Scientist: The target is a bacterial nuclease, possibly just one domain of it, and the binder is an antibody Fv.

The target sequence is MKKIVLTLLSLLILGTSAAQAETVVFNPNSKIYHKLSCHSAQICKVCIKIDKQEAIKRGGRPCKKCGG

The starting design is VH: QVQLQQSGAELARPGASVKLSCKATGYTSTYDYIQWVKQRPGQGMEWIGAILPPLGYTRYTQKFKGKATLTADKSSSTAFMQLRSLASEDSAVYYCARNDNTVPLNEIAYWGQGTTLTVSS VL: QAVVTQESALTTSPGETVTLTCRSSTGIAISKYSVNWVQEKPDHLFTGLIGGTSNRVPGVPARFSGSLIGDKAALTITGAQTEDEAIYFCALEYNLNWVFGGGTKLTVL

What does the site look like?

Colleague: It spans target strands carrying T23, F26 and I48 through D51, helical residues Q42, E54 and R58, and loop residues P28, C44 and C47. Binder residues are marked VH or VL and numbered sequentially along each chain; unmarked residues are the target's. All structures and outcomes here come from prediction, not measurement.

Scientist: With the starting design as our baseline, is the VH Y33->F/Y57->L variant going to bind worse?

Colleague: Yes, it is predicted to bind worse. In the baseline, VH Y33 in CDR-H1 hydrogen-bonds to the K49 backbone, while VH Y57 in CDR-H2 rests against I50 and E54 and hydrogen-bonds to D51. Both swaps remove a hydroxyl, which may explain the loss, but the variant has no reliable pose to inspect.

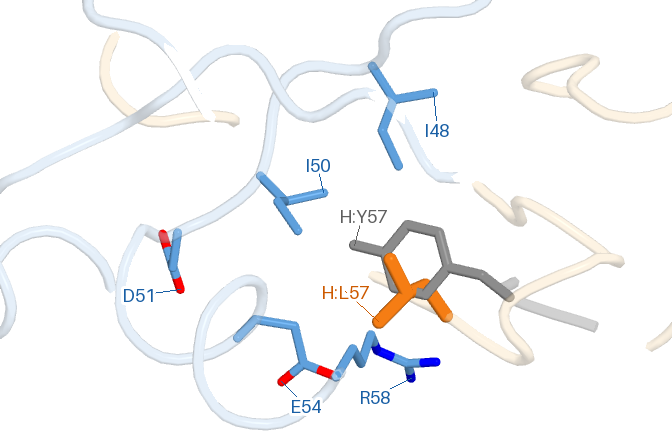
VH Y57->L near I50, D51 and E54, with the old side chain gray, the new one orange and target residues blue. Only one of the repeated predictions is pictured each time, with dashes for its possible hydrogen bonds; only those that persist from model to model count as bonds in the text.

Scientist: Does VH L55->F/D100->P compromise recognition?

Colleague: No, predicted recognition improves, and this becomes the baseline. In CDR-H2, VH L55 touches only R58. Phenylalanine keeps that packing and its backbone hydrogen bond, and also reaches F26, I48 and I50 as the pose shifts. A larger ring plausibly suits this hydrophobic patch, though the CDR-H3 proline could contribute without making steady contact.

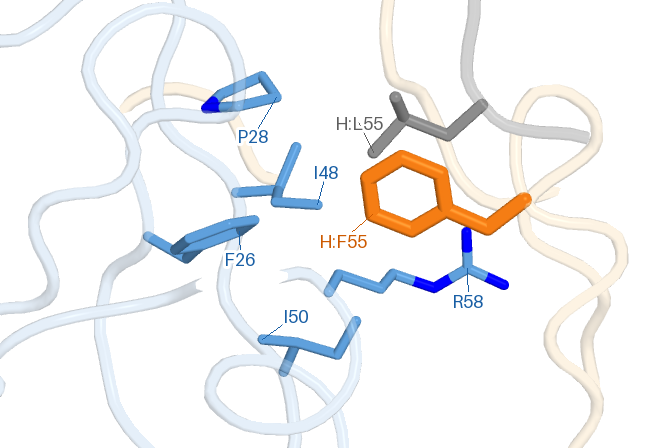
VH L55->F beside F26, I48, I50 and R58.

Scientist: Suppose VH Y57->K/R59->T were present. Would this be a poorer binder?

Colleague: Yes, a far poorer one by prediction. These CDR-H2 swaps remove the ring lying on I50 and the arginine that forms a salt bridge with D51. Lysine might seem suited to the acidic D51 and E54, but it lacks a flat packing surface. With no dependable pose, that remains an inference.

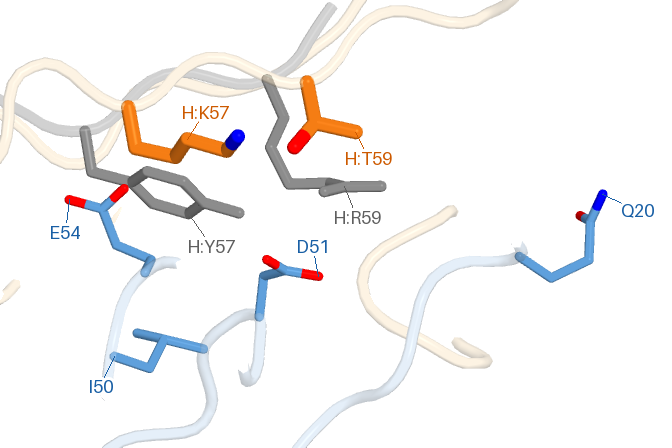
VH Y57->K/R59->T near I50, D51 and E54.

Scientist: Following VH N99->Q and VL A29->S, how does the design compare with the baseline?

Colleague: It is predicted to bind better, so both swaps carry forward. Neither position, in CDR-H3 and CDR-L1 respectively, holds steady contact before or after, but the pose moves. VH L52 gains packing on I50, and VH V103 on Q42 and C44. Meanwhile VH Y57 and VH R59 lose their polar bonds to D51, and VL N95 its bond to T23. The added packing may outweigh those losses.

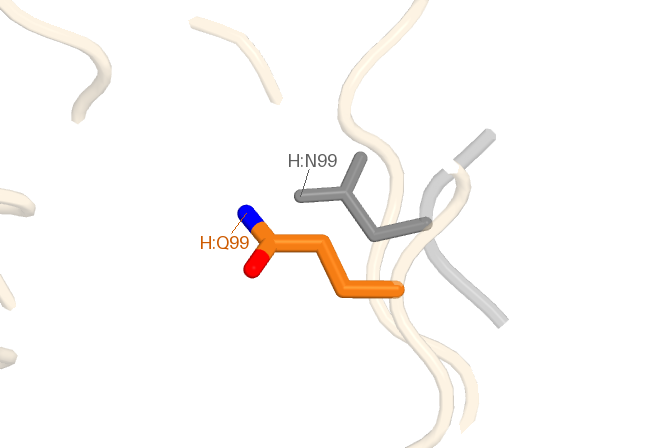
VH N99->Q, with no target residue close enough to draw.

Scientist: Does VH Y57->W/V103->A with VL L96->N bring stronger binding?

Colleague: No, predicted binding weakens sharply. Tryptophan keeps the tyrosine's packing and adds D51. However, VH V103 in CDR-H3 sits against Q42, C44 and C47, with a backbone hydrogen bond to C47, and alanine only grazes that area. In CDR-L3, VL L96 covers T23 and K49 through D51, whereas asparagine just hydrogen-bonds to T23 and D51. Lost nonpolar packing is the likely cost.

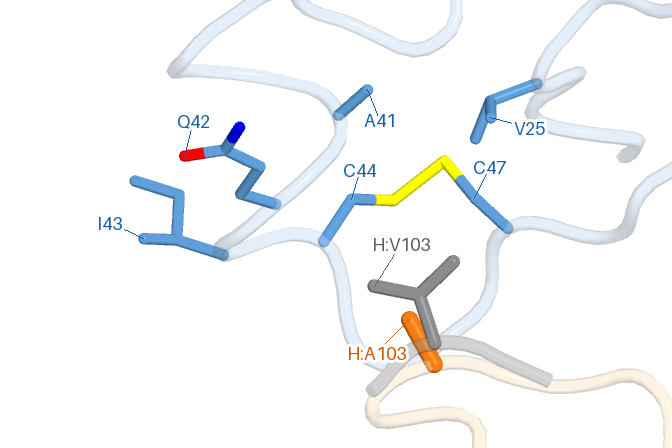
VH V103->A near Q42, C44 and C47.

Scientist: Is the design with VH P104->R and VL S34->E going to bind worse?

Colleague: Yes, worse in the prediction. Neither original residue has steady contact. The CDR-H3 arginine only brushes Q42, and the CDR-L1 glutamate skims K49 without forming a salt bridge. VH V103 also loses its C44 packing and C47 backbone bond, but it is unclear which change causes the decline.

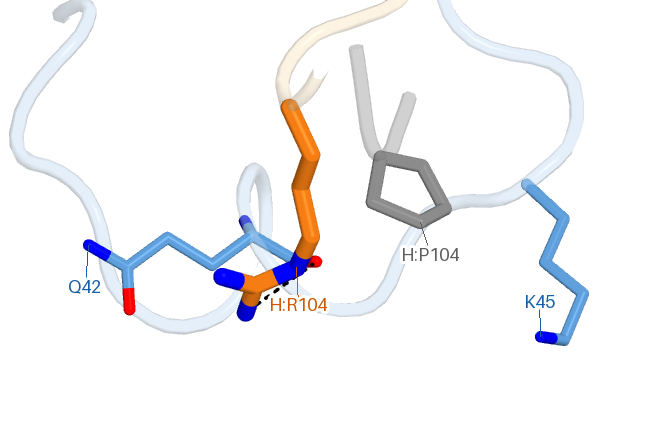
VH P104->R near Q42 and K45.

Scientist: Does VH F55->D/V103->W compromise recognition?

Colleague: Yes, predicted recognition is badly compromised. Aspartate gains a salt bridge with R58 but abandons F26, I48 and I50, and VH L52 also leaves I50. Tryptophan still packs around the cysteines, trading Q42 for V25. I suspect the charge pair cannot repay the lost hydrophobic cover, though the bulky tryptophan may share the blame.

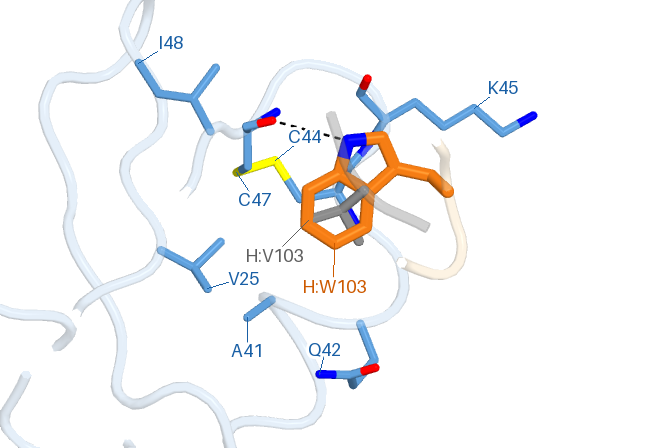
VH V103->W near V25, Q42, C44 and C47.

Scientist: Suppose we have VH F55->D/Y57->H/E107->Q. Is that a poorer binder?

Colleague: Yes, it is expected to be much poorer. Both CDR-H2 rings on I50 give way to smaller, more polar side chains, and VH E107 in CDR-H3 loses the charge behind its baseline salt bridge with K49. Any of these could matter, and no trustworthy pose emerges to separate them.

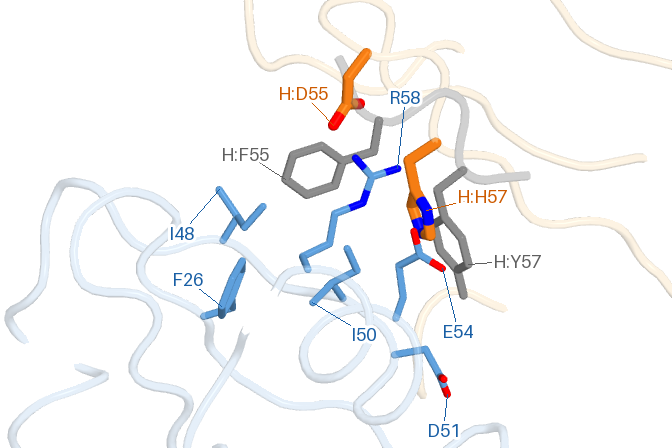
VH F55->D/Y57->H laid onto the baseline pose, near F26, I50, E54 and R58.

Scientist: Following VH E107->L and VL L96->F, how does binding compare?

Colleague: It is predicted to be far worse than the baseline. Leucine at VH 107 cannot form the salt bridge and makes no steady contact. Phenylalanine at VL 96 keeps T23, K49 and I50 but loses D51, while VH V103 leaves C44. Removing a charge partner from K49 is a plausible cause, although the ring may also fit less well.

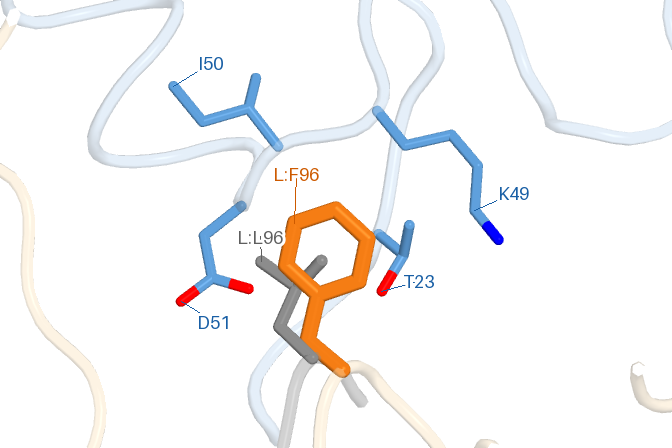
VL L96->F beside T23, K49, I50 and D51.

Scientist: Does VH P104->R with VL V57->L bring stronger binding?

Colleague: No, predicted binding roughly matches the baseline, which stays. The arginine grazes K45, and the CDR-L2 position has no steady contact either way. VH V103 again loses C44 and its C47 backbone bond, but picks up V25, while VH Y57 adds packing on D51. So this arginine can be tolerated, which casts some suspicion on its earlier partner, VL S34->E.

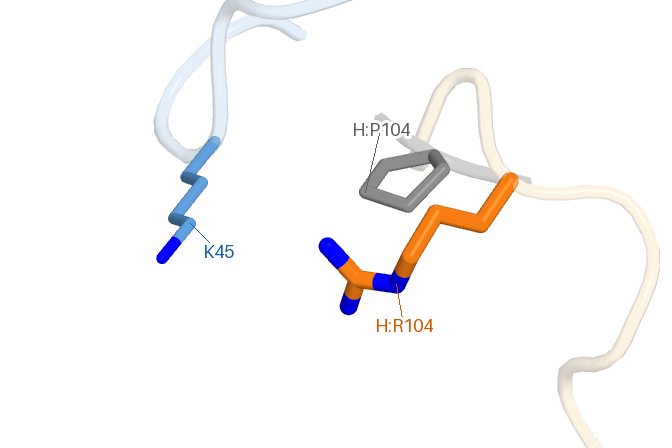
VH P104->R near K45.

Scientist: Is the VH T102->K/E107->D variant going to bind worse?

Colleague: No, about equally in the prediction, so the baseline is unchanged. Threonine and lysine at this CDR-H3 position both just skim K45, C47 and I48. Aspartate preserves the salt bridge to K49, suggesting that charge matters more than length at VH 107.

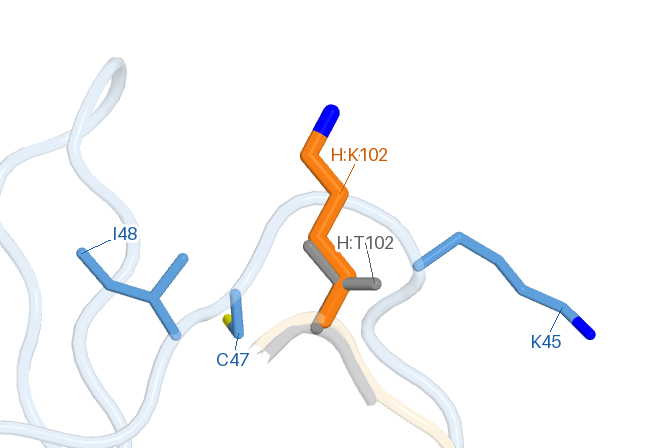
VH T102->K near K45, C47 and I48.

Scientist: Does VH Y31->E/Y33->L/L105->I compromise recognition?

Colleague: Yes, severely, according to the prediction. VH Y31 in CDR-H1 lies against P28 and I48, nonpolar neighbors ill suited to glutamate. Leucine cannot reproduce the VH Y33 hydrogen bond to K49. VH L105 in CDR-H3 only brushes K49, so the tyrosine losses seem likelier causes, though the variant's pose is too uncertain to check.

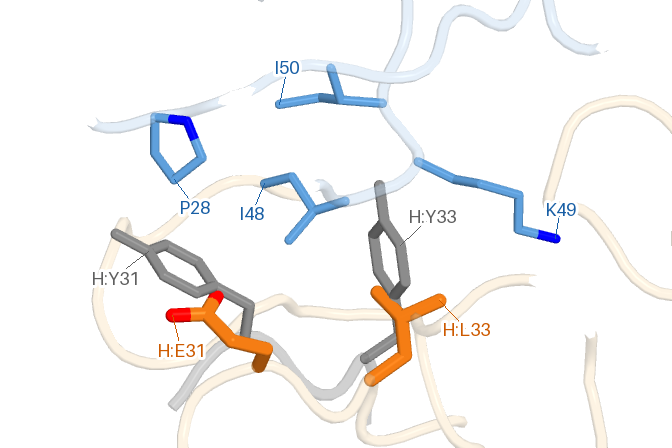
VH Y31->E/Y33->L laid onto the baseline pose, near P28, I48 and K49.

Scientist: Suppose VH Y31->S/T102->D were present. Would the binder be poorer?

Colleague: Yes, far poorer as modelled. Serine loses P28 and scarcely reaches I48, and aspartate gives up the threonine's light contacts. VH F55 gains P28, but both it and VH L52 leave I50, and VH V103 loses its C47 backbone bond. The VH Y31 ring may help seat the neighboring loops, though the aspartate could also disturb them.

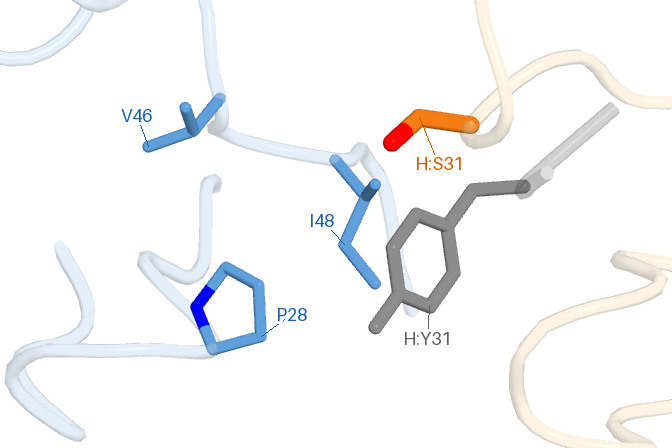
VH Y31->S near P28, V46 and I48.

Scientist: Following VH V103->K and VL L96->V, where does the design stand?

Colleague: Its predicted binding falls well below the baseline's. Lysine only grazes Q42, C44 and K45, losing valine's snug fit and bringing like charges together. At VL 96, the shorter valine keeps just a faint touch on K49. Staying hydrophobic may not suffice there without leucine's reach.

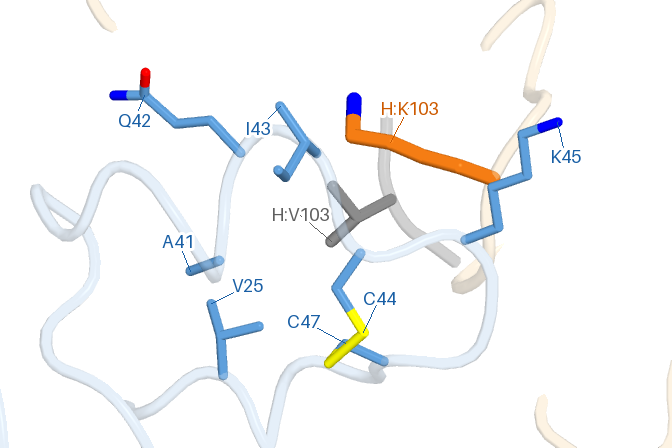
VH V103->K near Q42, C44, K45 and C47.

Scientist: Does VH Y57->P/E107->M with VL L96->K bring stronger binding?

Colleague: No, computed binding is much weaker. Proline removes the ring on I50 and E54, methionine removes a salt bridge to K49, and lysine puts a positive charge where leucine packs against that same K49. Each looks unfavorable, but there is no credible pose to confirm it.

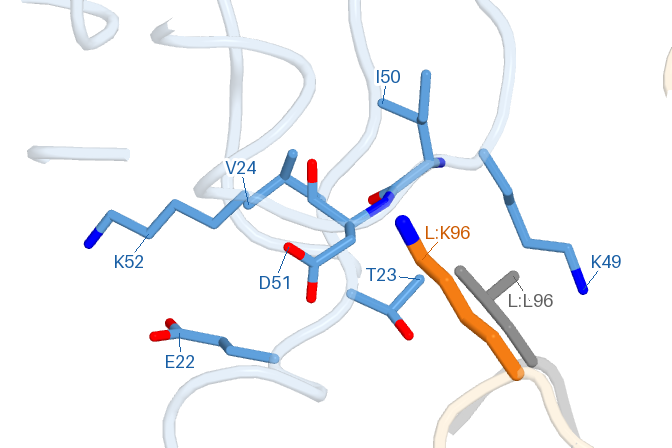
VL L96->K laid onto the baseline pose, near T23, K49, I50 and D51.

Scientist: Is the VH P54->A/P104->R/L105->P variant going to bind worse?

Colleague: No, it is predicted to bind better and becomes the baseline. None of the new residues has steady contact; of the old ones, only VH L105 grazes K49. Elsewhere, VH Y57 and VH R59 regain their hydrogen bond and salt bridge to D51, while VH F55 leaves I48 and VH V103 loses C44 and its C47 backbone bond. Changing prolines may reshape CDR-H2 and CDR-H3, but no single swap can take the credit.

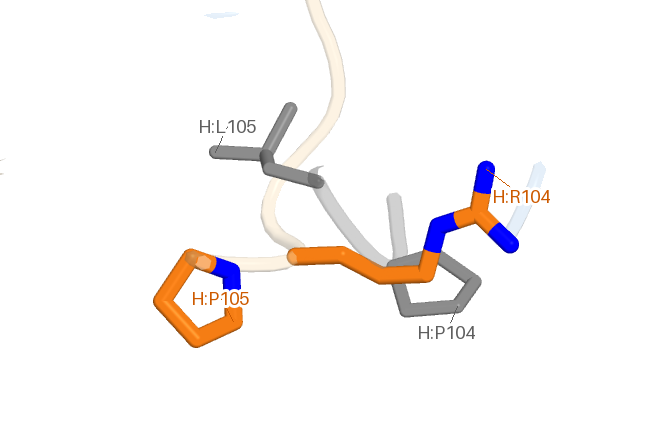
VH P104->R/L105->P, with the old binder laid onto the new pose and no target residue close enough to draw.

Scientist: Does VH F55->L with VL V35->A/N97->L compromise recognition?

Colleague: Yes, predicted recognition drops steeply. Leucine keeps R58 and picks up I48 but loses F26 and I50, and VH L52 comes off I50 too. The VL swaps, in CDR-L1 and CDR-L3, make no steady contact. That points toward the missing ring, though indirect effects remain possible.

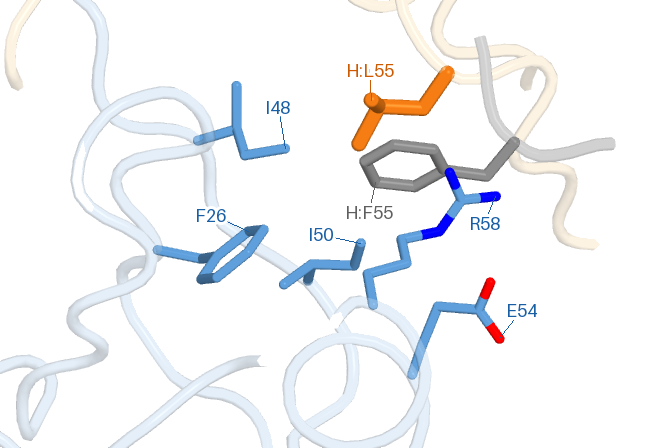
VH F55->L near F26, I48, I50 and R58.

Scientist: Suppose VH F55->L comes with VL I28->V/N97->V. Is that a poorer binder?

Colleague: Yes, a much poorer one is expected. Leucine holds only R58, the pose shifts, VH L52 leaves I50, and VL E93 loses its salt bridge with K49. These VL positions also lack steady contact. The repeated decline supports phenylalanine at VH 55, although both designs also replace VL N97.

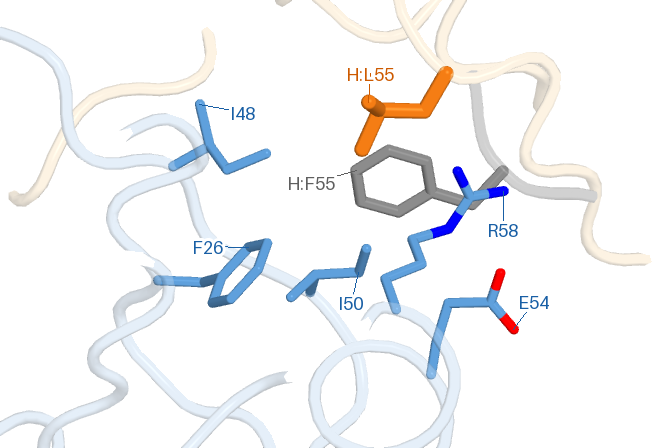
VH F55->L beside F26, I50, E54 and R58.

Scientist: Which design is best overall?

Colleague: The one carrying VH P54->A/L55->F/N99->Q/D100->P/P104->R/L105->P and VL A29->S. It is predicted to bind far better than the start, with a confidently modelled interface.

Its sequence is VH: QVQLQQSGAELARPGASVKLSCKATGYTSTYDYIQWVKQRPGQGMEWIGAILPAFGYTRYTQKFKGKATLTADKSSSTAFMQLRSLASEDSAVYYCARQPNTVRPNEIAYWGQGTTLTVSS VL: QAVVTQESALTTSPGETVTLTCRSSTGISISKYSVNWVQEKPDHLFTGLIGGTSNRVPGVPARFSGSLIGDKAALTITGAQTEDEAIYFCALEYNLNWVFGGGTKLTVL

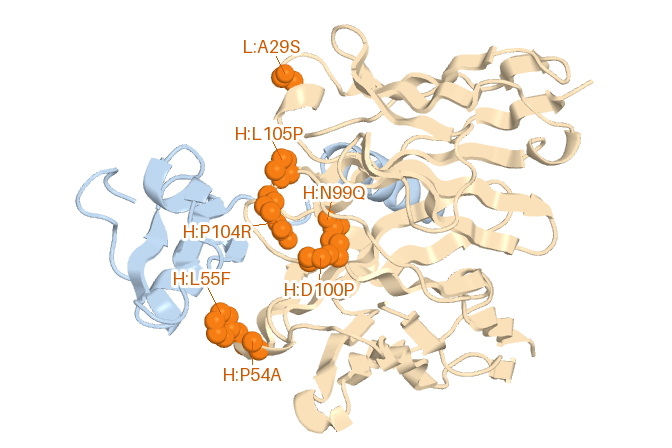
The final complex, with the target pale blue, the binder pale orange and side chains that differ from the start as orange spheres.

Scientist: So what does this target want from a binder?

Colleague: The predictions favor nonpolar cover around I48 and I50, edged with polar partners. That means aromatic rings at VH 55 against F26, I50 and R58, at VH 57 against I50 and E54, and at VH 31 against P28 and I48. They favor leucine at VH 52 and VL 96, and a compact valine at VH 103 beside V25, Q42 and C47.

In the final model, VH Y33 and VH N101 hydrogen-bond to the K49 backbone, VL E93 pairs with its charge, and VH Y57 and VH R59 engage D51. Keeping VH 107 acidic also looks prudent.

The predictions disfavor shrinking the packing residues or making them charged, even to gain a salt bridge. Loop positions outside the contact surface are worth varying, since they can alter the pose. Because every design combines swaps, each individual preference remains an inference.